Designing an antibody against a PEGA domain-containing protein

The target is a PEGA domain-containing protein from a Myxococcales bacterium.

Target sequence: MAESRVTLRFEKPSFMLPGSNLVVTLDGQQVFCGDFTTGFETTLDVPPGAHLVTTQIQLGIVRNRTVEVTLEAGRHTVIILQYSRFWGNFTKKPQVFVE

Starting antibody Fv, numbered sequentially along each chain: VH: QVQLVQSGAEVKKPGSSVKVSCKASGGTYDNYADSWVRQAPGQGLEWMGWIVPEYDEINYAQKFQGRVIITADESSNTAYMELNSLKSEDTAVYYCAKHILLYGDGDDEDNAEEVVIWGQGTMVTVSS VL: DIVLTQTPLSLPVSLGDQASISCRSSQSVVNSYGLTLLHWYLQKPGQSPKLLIYKVSNRASGVPDRFSGSGSGTDFTLKISRVEAEDLGVYFCSQRSGDTTITFGAGTKLELK

Structure prediction before any mutation:
Amino acid sequence: MAESRVTLRFEKPSFMLPGSNLVVTLDGQQVFCGDFTTGFETTLDVPPGAHLVTTQIQLGIVRNRTVEVTLEAGRHTVIILQYSRFWGNFTKKPQVFVE
Amino acid sequence: QVQLVQSGAEVKKPGSSVKVSCKASGGTYDNYADSWVRQAPGQGLEWMGWIVPEYDEINYAQKFQGRVIITADESSNTAYMELNSLKSEDTAVYYCAKHILLYGDGDDEDNAEEVVIWGQGTMVTVSS
Amino acid sequence: DIVLTQTPLSLPVSLGDQASISCRSSQSVVNSYGLTLLHWYLQKPGQSPKLLIYKVSNRASGVPDRFSGSGSGTDFTLKISRVEAEDLGVYFCSQRSGDTTITFGAGTKLELK
């Protein structure tokens, strides 16, 4: 039982222009596809070690972000994906909490 | 207090390149962009491009696409602007400007304070 | 793409006058993320520009309250309620409504009559 638990979270923004899709993948597998304005949260059990989280959003142009996270065996990691309307993408340094 | 110090004045021949440095001292920030703006003698301000290191965003003004390269070295707090294939009309003062976004409590960009700090300028003269 | 037209290009004043400078954009300057990144700068002779107003109406730190910014849509205004000698110089508006570029107005020179 050397699995790791990960929660990916994107909080609903305080102000949003509607009609843009966000696609989130974990190791190439889609874990969310929906309107950017909804926020989302999903929890998965995955092998420990290195994983890739990718966001793709279309707001005027298509923006992509890939970040690597390392997940510890037997731990629950919460990753808060953060988008900046000022800079126009997700940060490459999301907030990470290990419980 | 953050200060930006730029490299010294340069005299260049047409067809050559120039690389101007901009070193920040007196503080560090997570949320900033390093912008480059030039001003020809007696003229207004012309934005060339910027780099946003935290978000891996690099954008250039269309006029300078293919001739300008903007980089940042976070370990030395130094940004660089390189302009290639210089022409006499590139004679100008070149400024770096650091745009800093300061959040209060919370993540609300609508209420964030913006600070813009300018370097002293670097005169680049292109003459044959 | 977005052209900022400043008027007037030259504004002669006496000390103590009110001053008003217009910046008009060729199209809306609200970016795709809902922010209006319309700023004002002052460049005094022989100096680098200095930020005065960010996001239409917010005074930068250390800027006296005689400076105020306003506007919406395509029309923006910088006002100085009582001009002082230290206010003389060239005022520029700027915008970033697209996600990729900044443009400046041509400038307004505030000078003594």
């Amino acid at each position: 039982m050397a699995e790791s638990r990960v929660t990916l979270r994107f909080e609903k923004p305080s102000f949003m222009l509607p009609g843009s899709n966000l696609v989130v993948t974990l190791d190439g597998q889609q874990v969310f596809c929906g309107d950017f304005t909804t926020g989302f949260e999903t929890t998965l059990d995955v092998p420990p070690g290195a994983h890739l989280v990718t966001t793709q959003i279309q707001l005027g142009i298509v923006r992509n972000r890939t970040v690597e996270v390392t997940l510890e065996a037997g731990r629950h990691t919460v990753i808060i994906l953060q988008y900046s309307r000022f800079w126009g993408n997700f940060t490459k340094k999301p907030q990470v909490f290990v419980e | 207090q953050v200060q930006l110090v730029q490299s010294g004045a340069e005299v260049k021949k047409p067809g050559s390149s120039v690389k101007v440095s901009c070193k920040a001292s007196g503080g560090t920030y997570d949320n900033y962009a390093d912008s480059w703006v030039r001003q020809a003698p007696g003229q207004g301000l012309e934005w060339m491009g910027w780099i946003v290191p935290e978000y891996d965003e690099i954008n250039y003004a269309q006029k300078f696409q293919g001739r300008v390269i903007i980089t940042a070295d976070e370990s030395s707090n130094t940004a660089y602007m390189e302009l290639n294939s210089l022409k006499s009309e590139d004679t100008a003062v070149y400024y770096c400007a650091k745009h800093i976004l300061l959040y209060g409590d919370g993540d609300d960009e609508d209420n964030a304070e913006e600070v813009v700090i300018w370097g002293q300028g670097t005169m680049v003269t292109v003459s044959s | 793409d977005i052209v900022l037209t400043q008027t007037p290009l030259s504004l002669p004043v006496s000390l103590g006058d009110q001053a008003s400078i217009s910046c008009r954009s060729s199209q809306s300057v609200v970016n795709s993320y809902g922010l209006t990144l319309l700023h004002w700068y002052l460049q005094k002779p022989g100096q680098s520009p200095k930020l005065l107003i960010y996001k239409v109406s917010n005074r930068a730190s250390g800027v006296p309250d005689r400076f105020s910014g306003s506007g919406s849509g395509t029309d923006f205004t910088l006002k100085i309620s009582r001009v002082e000698a230290e206010d003389l110089g060239v005022y520029f508006c700027s915008q970033r409504s697209g996600d990729t570029t900044i443009t400046f107005g041509a400038g307004t020179k505030l000078e003594l009559k």

All structures and binding effects described here are computed predictions, not measurements.

Round 1 swaps heavy-chain tyrosine 32 to isoleucine and heavy-chain tyrosine 55 to tryptophan, and predicted binding is weaker. Tyr32, in CDR-H1, only grazes target Trp87, whereas Tyr55, in CDR-H2, lies against target Ser84, Trp87, Asn89, Phe90 and Thr91. The variant cannot be placed reliably, so its contacts are unknown. Tryptophan may be too bulky, but either swap could be responsible.

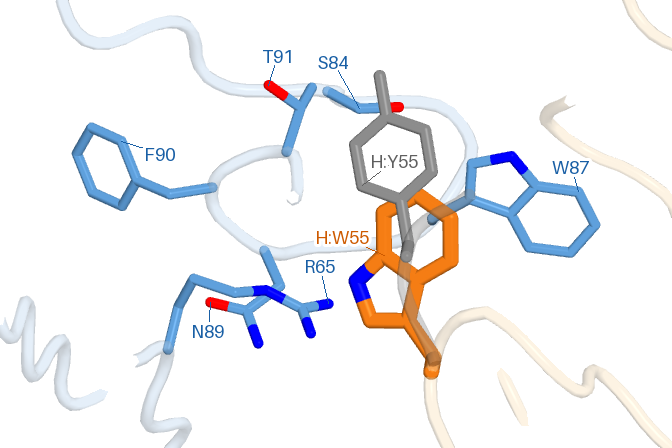
Heavy-chain tyrosine 55 to tryptophan near target Trp87 and Asn89, with the old side chain gray, the new one orange and target residues blue. These views use one predicted model apiece and draw its polar contacts as dashes; a bond that most other predictions lack is treated as absent in the text.

Round 2 changes heavy-chain glutamate 109 to aspartate in CDR-H3, leaving predicted affinity about the same. Glutamate hydrogen-bonds to target Ser84 and the backbone of Arg85 and Phe86. The shorter aspartate retains only the Arg85 bond and loses touch with Phe86, at no evident cost. The starting design stays.

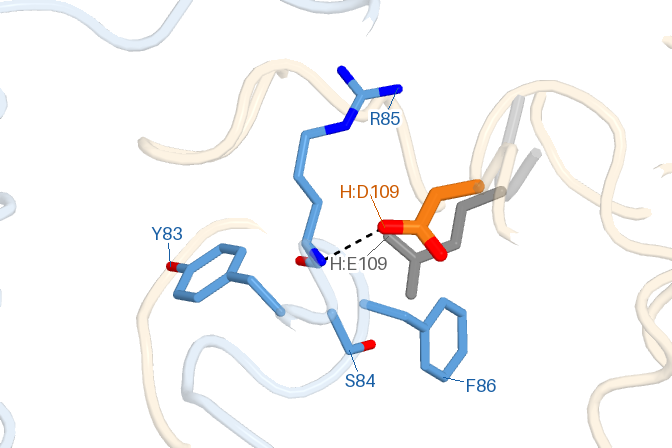
Heavy-chain glutamate 109 to aspartate beside target Ser84, Arg85 and Phe86.

Round 3 combines heavy-chain proline 53 to isoleucine, heavy-chain tyrosine 55 to leucine and light-chain glycine 98 to serine. The modelled interface improves. Position 53 keeps its backbone hydrogen bond to target Lys92, and position 98, in CDR-L3, has no lasting contact before or after. Leucine touches fewer residues than tyrosine but still meets target Trp87 and Asn89 and keeps the backbone bond to Arg65. Neighboring heavy-chain Glu54 settles against target Trp87 and Thr91, although heavy-chain Asp56 loses a salt bridge to Arg65. CDR-H2 may fit better, but no single swap can claim the gain. All three are carried forward.

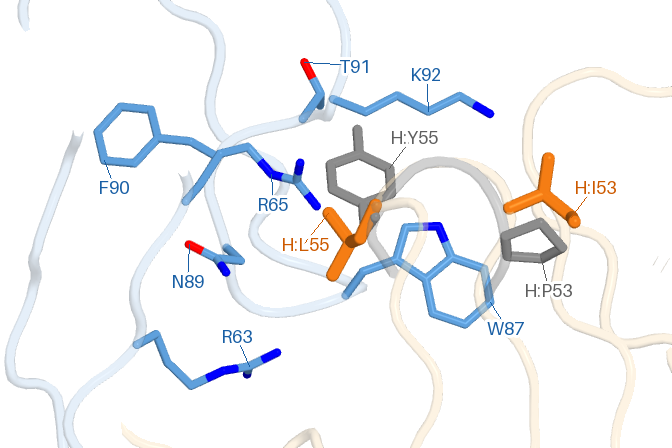
Heavy-chain tyrosine 55 to leucine and proline 53 to isoleucine, with target Arg65, Trp87, Asn89 and Lys92.

In round 4, heavy-chain leucine 101 to isoleucine makes little difference to predicted binding. This CDR-H3 residue keeps its contact with target Phe86 and adds Trp87, while heavy-chain Glu109 loses its bonds to the target backbone. Gains and losses may cancel, and leucine stays.

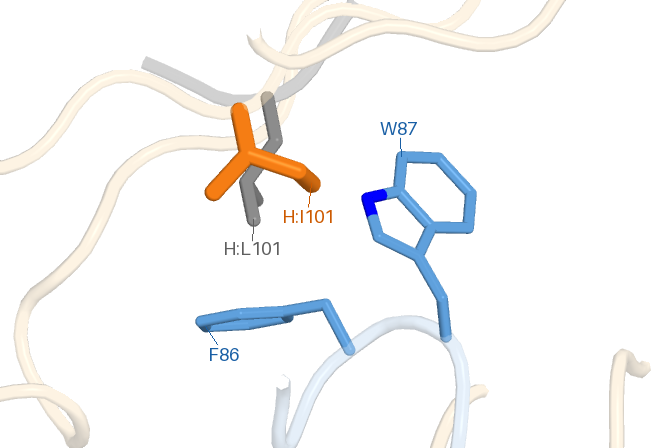
Heavy-chain leucine 101 to isoleucine beside target Phe86 and Trp87.

Round 5 takes heavy-chain aspartate 110 to glutamate, and the result is level by the score. Both acids form a salt bridge from CDR-H3 to target Arg85, whose long, flexible side chain can presumably meet either. Aspartate is retained.

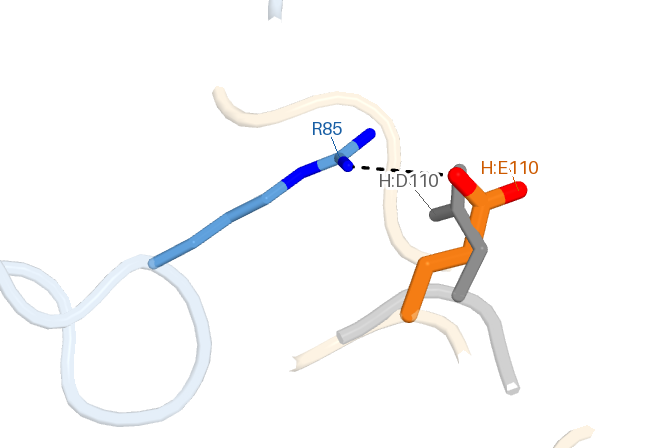
Heavy-chain aspartate 110 to glutamate with target Arg85.

Round 6 swaps light-chain tyrosine 33 to asparagine in CDR-L1, and predicted affinity increases. Tyrosine spreads across target Phe15, Leu17, Leu59, Tyr83, Arg85 and Gly88. Asparagine covers less surface but preserves the hydrogen bonds to Tyr83 and Arg85 and adds one to the Arg85 backbone, while light-chain Ser32 comes against target Leu59. A compact amide, able to donate and accept hydrogen bonds, seems to suit this spot better than a ring. The variant becomes the best design so far.

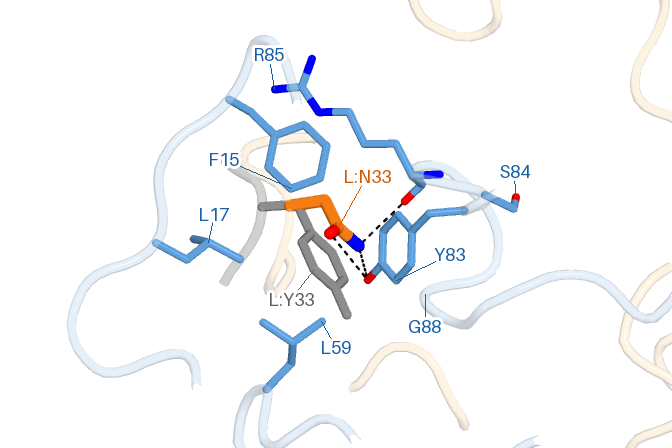
Light-chain tyrosine 33 to asparagine among target Leu17, Leu59, Tyr83 and Arg85.

Round 7, light-chain arginine 96 to lysine, is predicted to weaken binding. From CDR-L3, arginine rests against target Phe86 and hydrogen-bonds to its backbone. Lysine merely brushes Phe86 and Trp87. Since the charge is unchanged, the reach and flat hydrogen-bonding group of arginine probably matter, and it stays.

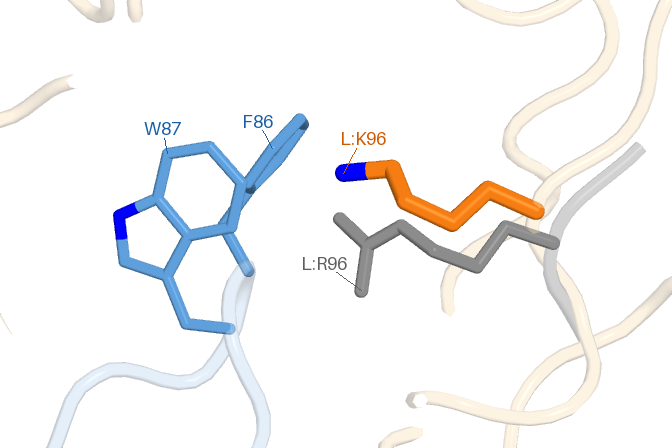
Light-chain arginine 96 to lysine near target Phe86 and Trp87.

With heavy-chain leucine 55 to aspartate in round 8, the modelled interface deteriorates sharply. Leucine lies against target Trp87, Asn89 and Thr91 and bonds through its backbone to Arg65. Aspartate has only a hydrogen bond to Trp87, and the antibody docks differently. Burying a charge where a nonpolar side chain sat is probably costly. The swap is dropped.

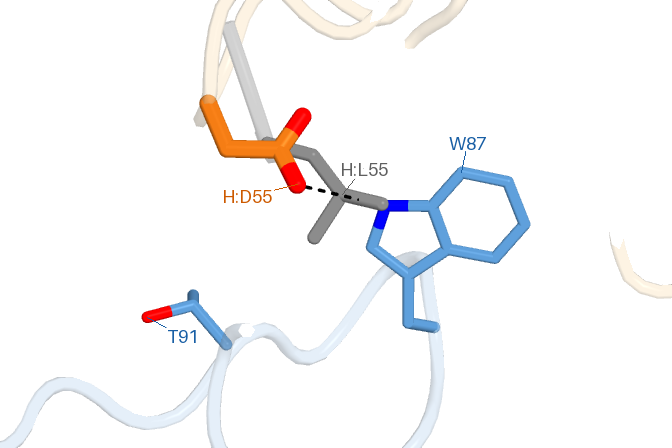
Heavy-chain leucine 55 to aspartate near target Trp87 and Thr91, with the old binder laid onto the new pose.

Round 9 brings together heavy-chain glutamate 57 to aspartate, light-chain leucine 37 to isoleucine and light-chain threonine 100 to proline. Predicted binding is much weaker. Glu57, in CDR-H2, forms a salt bridge with target Arg63, which the shorter aspartate loses. Position 37 still meets target Phe86, and position 100 remains marginal to the interface. The lost bridge is a plausible cause, though proline could also distort CDR-L3. None is kept.

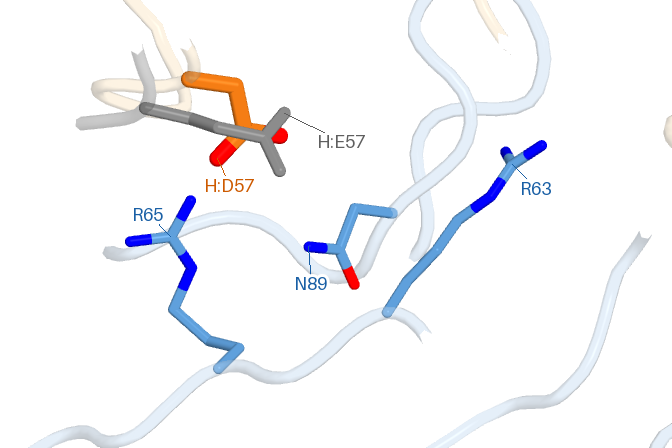
Heavy-chain glutamate 57 to aspartate near target Arg63, Arg65 and Asn89.

Round 10 pairs heavy-chain tryptophan 50 to valine with light-chain asparagine 31 to phenylalanine, and predicted affinity decreases. The CDR-H2 tryptophan sits against target Trp87, which the small valine fails to reach. Asn31 skims target Arg85, while phenylalanine finds no stable partner, and nearby light-chain Asn33 loses its hold on target Tyr83. Either disturbance could explain the decline, and both swaps are discarded.

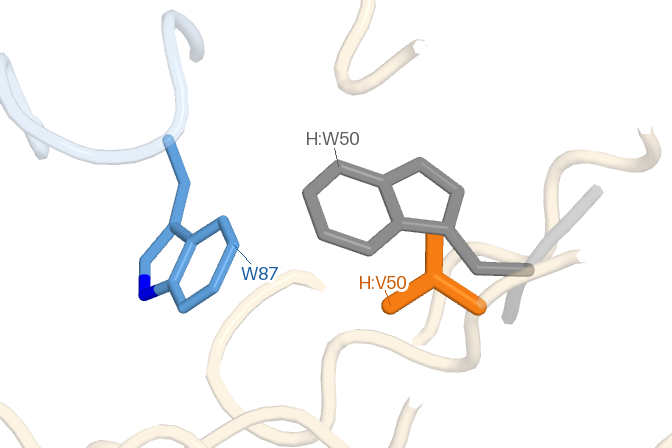
Heavy-chain tryptophan 50 to valine with target Trp87.

In round 11, heavy-chain isoleucine 53 to methionine leaves predicted binding essentially unchanged. Both residues bond to target Lys92 through their own backbone, so the side chain probably matters little. Isoleucine remains.

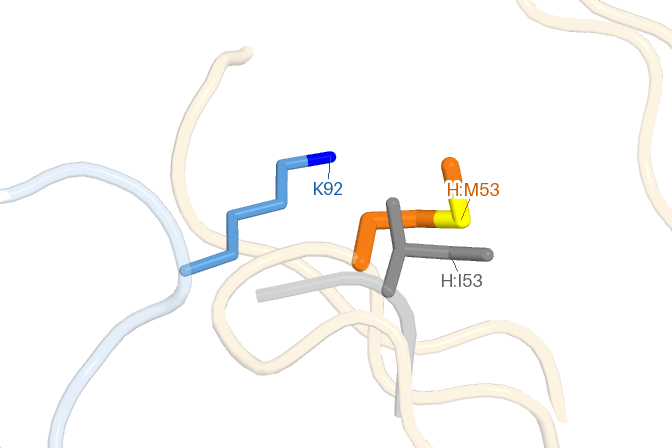
Heavy-chain isoleucine 53 to methionine beside target Lys92.

Round 12 changes heavy-chain aspartate 108 to serine, and the variant is superior by the score. Neither residue has a persistent target contact, and adjacent heavy-chain Glu109 actually loses some contact with target Arg85. The contacts do not explain the gain, though removing a charge might ease repulsion within the very acidic CDR-H3. Serine joins the best design so far.

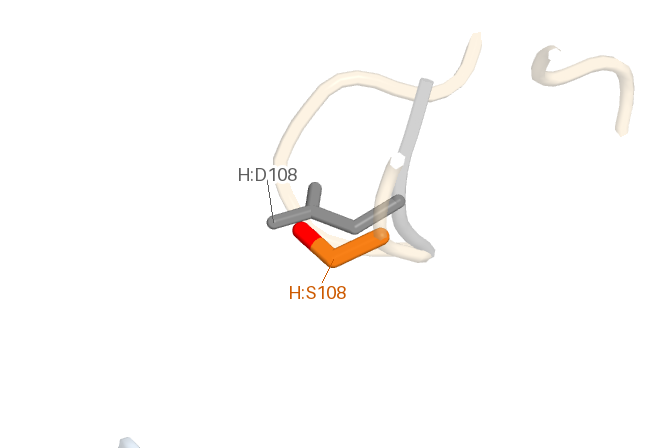
Heavy-chain aspartate 108 to serine, with no target residue close enough to draw.

Round 13 swaps heavy-chain tryptophan 50 to tyrosine and heavy-chain leucine 55 to phenylalanine. Predicted affinity decreases greatly. Both original residues touch target Trp87, and the variant has no dependable docked position from which to read contacts. Changing two of that ring's neighbors may spoil its fit, but their effects cannot be separated. Neither swap is adopted.

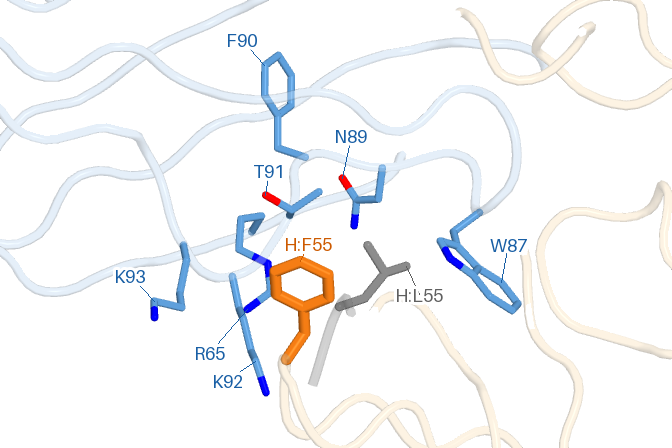
Heavy-chain leucine 55 to phenylalanine near target Trp87, Asn89 and Thr91, with the variant laid onto the earlier design's pose.

Round 14 combines heavy-chain glutamate 109 to aspartate with light-chain threonine 100 to aspartate, and the variant is far inferior by the score. Asp109 again lacks the hydrogen bonds to target Ser84 and the Phe86 backbone, and Asp100 loses threonine's faint contact with target Arg63. The heavy-chain swap was neutral in round 2, which casts suspicion on the light-chain one, but the surrounding design has since changed. Both are dropped.

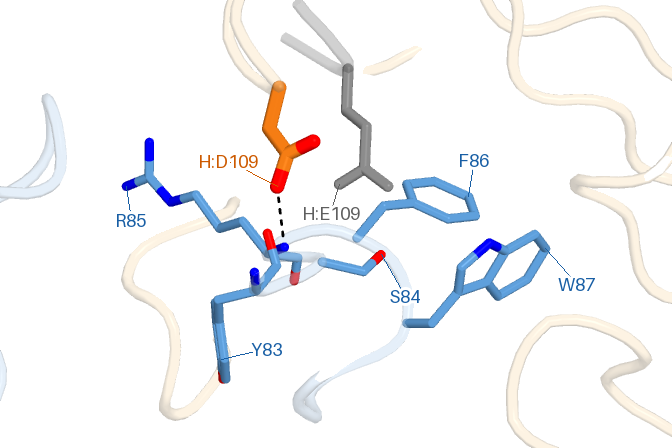
Heavy-chain glutamate 109 to aspartate with target Ser84, Arg85 and Phe86.

Light-chain glycine 34 to alanine, in round 15, has no clear effect on predicted affinity. Glycine is only just in reach of target Arg85, while alanine bonds to it through the CDR-L1 backbone. An extra modelled hydrogen bond need not bring a gain, and glycine stays.

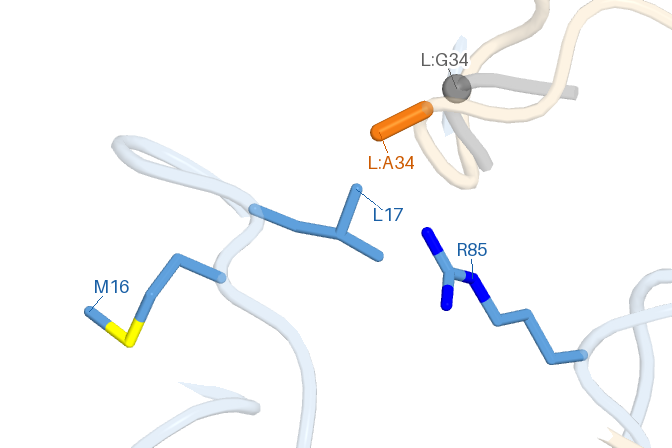
Light-chain glycine 34 to alanine near target Met16, Leu17 and Arg85.

Round 16 swaps heavy-chain tyrosine 32 to serine and heavy-chain glutamate 114 to leucine, and predicted binding is stronger. Position 32 still only grazes target Trp87, but nearby heavy-chain Asp30 gains a salt bridge to target Lys93. In CDR-H3, position 114 touches target Phe86 before and after, and leucine is chemically a better partner for that ring than a charged glutamate. Either change may account for the gain, and both are carried forward.

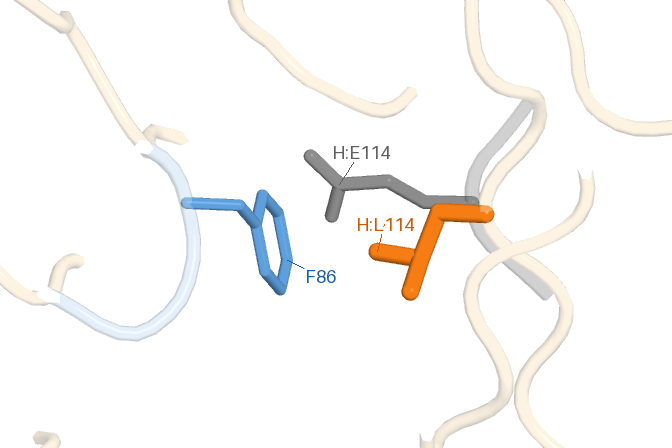
Heavy-chain glutamate 114 to leucine against target Phe86.

Round 17 returns heavy-chain leucine 55 to tyrosine, which is predicted to weaken binding greatly. Tyrosine touches target Arg65, Trp87 and Asn89, but loses the Thr91 contact and the backbone bond to Arg65. The adjacent heavy-chain Glu54 and Asp56 also change how they meet target Lys92. This single swap suggests that the larger ring unsettles CDR-H2 in this design, and it supports a role for leucine in round 3. Leucine stays.

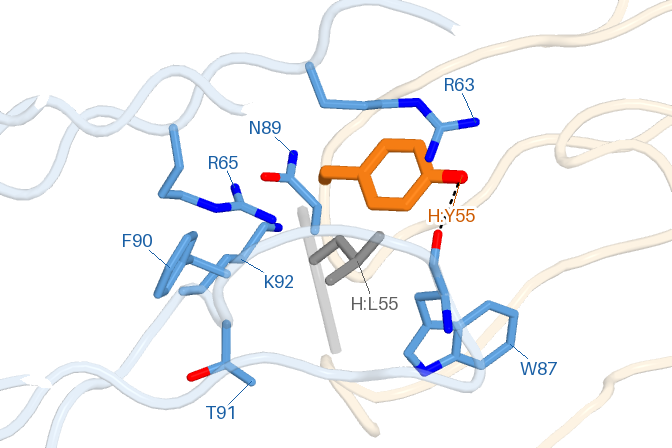
Heavy-chain leucine 55 to tyrosine among target Arg65, Trp87, Asn89, Thr91 and Lys92.

In round 18, heavy-chain aspartate 110 to serine leaves predicted binding about where it was. The salt bridge to target Arg85 disappears with nothing in its place, so it appears to contribute little, perhaps because water competes for the charges. Aspartate is kept.

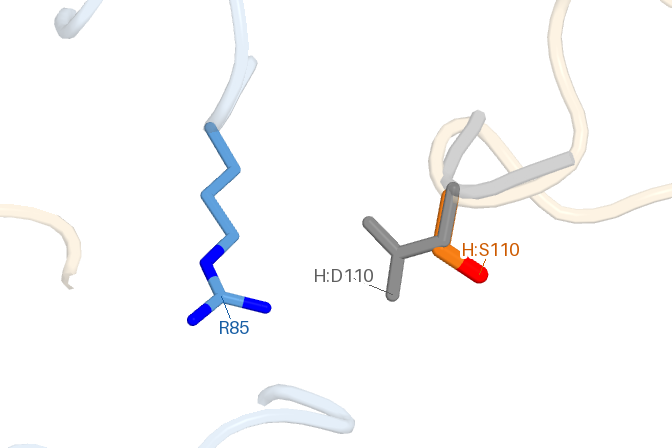
Heavy-chain aspartate 110 to serine with target Arg85.

The best design overall comes from round 16. It carries heavy-chain Ser32, Ile53, Leu55, Ser108 and Leu114, with light-chain Asn33 and Ser98. Its predicted binding is far stronger than at the start, and its interface is modelled with confidence.

Final sequence: VH: QVQLVQSGAEVKKPGSSVKVSCKASGGTYDNSADSWVRQAPGQGLEWMGWIVIELDEINYAQKFQGRVIITADESSNTAYMELNSLKSEDTAVYYCAKHILLYGDGDSEDNAELVVIWGQGTMVTVSS VL: DIVLTQTPLSLPVSLGDQASISCRSSQSVVNSNGLTLLHWYLQKPGQSPKLLIYKVSNRASGVPDRFSGSGSGTDFTLKISRVEAEDLGVYFCSQRSSDTTITFGAGTKLELK

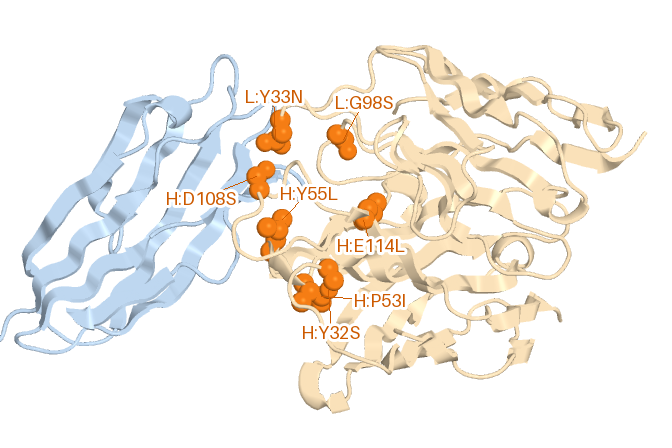
The whole final complex, with the target pale blue, the binder pale orange and side chains that differ from the start as orange spheres.

The predictions favor a binder that encloses the target's Phe86 and Trp87 with well-fitted, mostly nonpolar side chains. Heavy-chain Ala33, Trp50, Val52 and Leu55 surround Trp87, while heavy-chain Leu101 and Leu114 and light-chain Leu37 meet Phe86. At heavy-chain position 55, the medium-sized leucine is preferred to aspartate or tyrosine. Other rings there, and replacements for Trp50, also fare poorly, though only tested alongside other swaps.

Around this core, the predictions favor polar groups that reach the target's loop backbone: a compact asparagine at light-chain 33 for Tyr83 and Arg85, and arginine rather than lysine at light-chain 96 for Phe86. Glutamate at heavy-chain 109, bonding to the same loop, and at heavy-chain 57, reaching target Arg63, is the safer choice, with less certainty, as is leaving light-chain Thr100 alone. Heavy-chain 53 and 110 tolerate change. Although the target offers many positive charges, acids are not favored for their own sake: the bridge from heavy-chain 110 appears dispensable, and the models prefer serine at 108 and leucine at 55 to aspartate.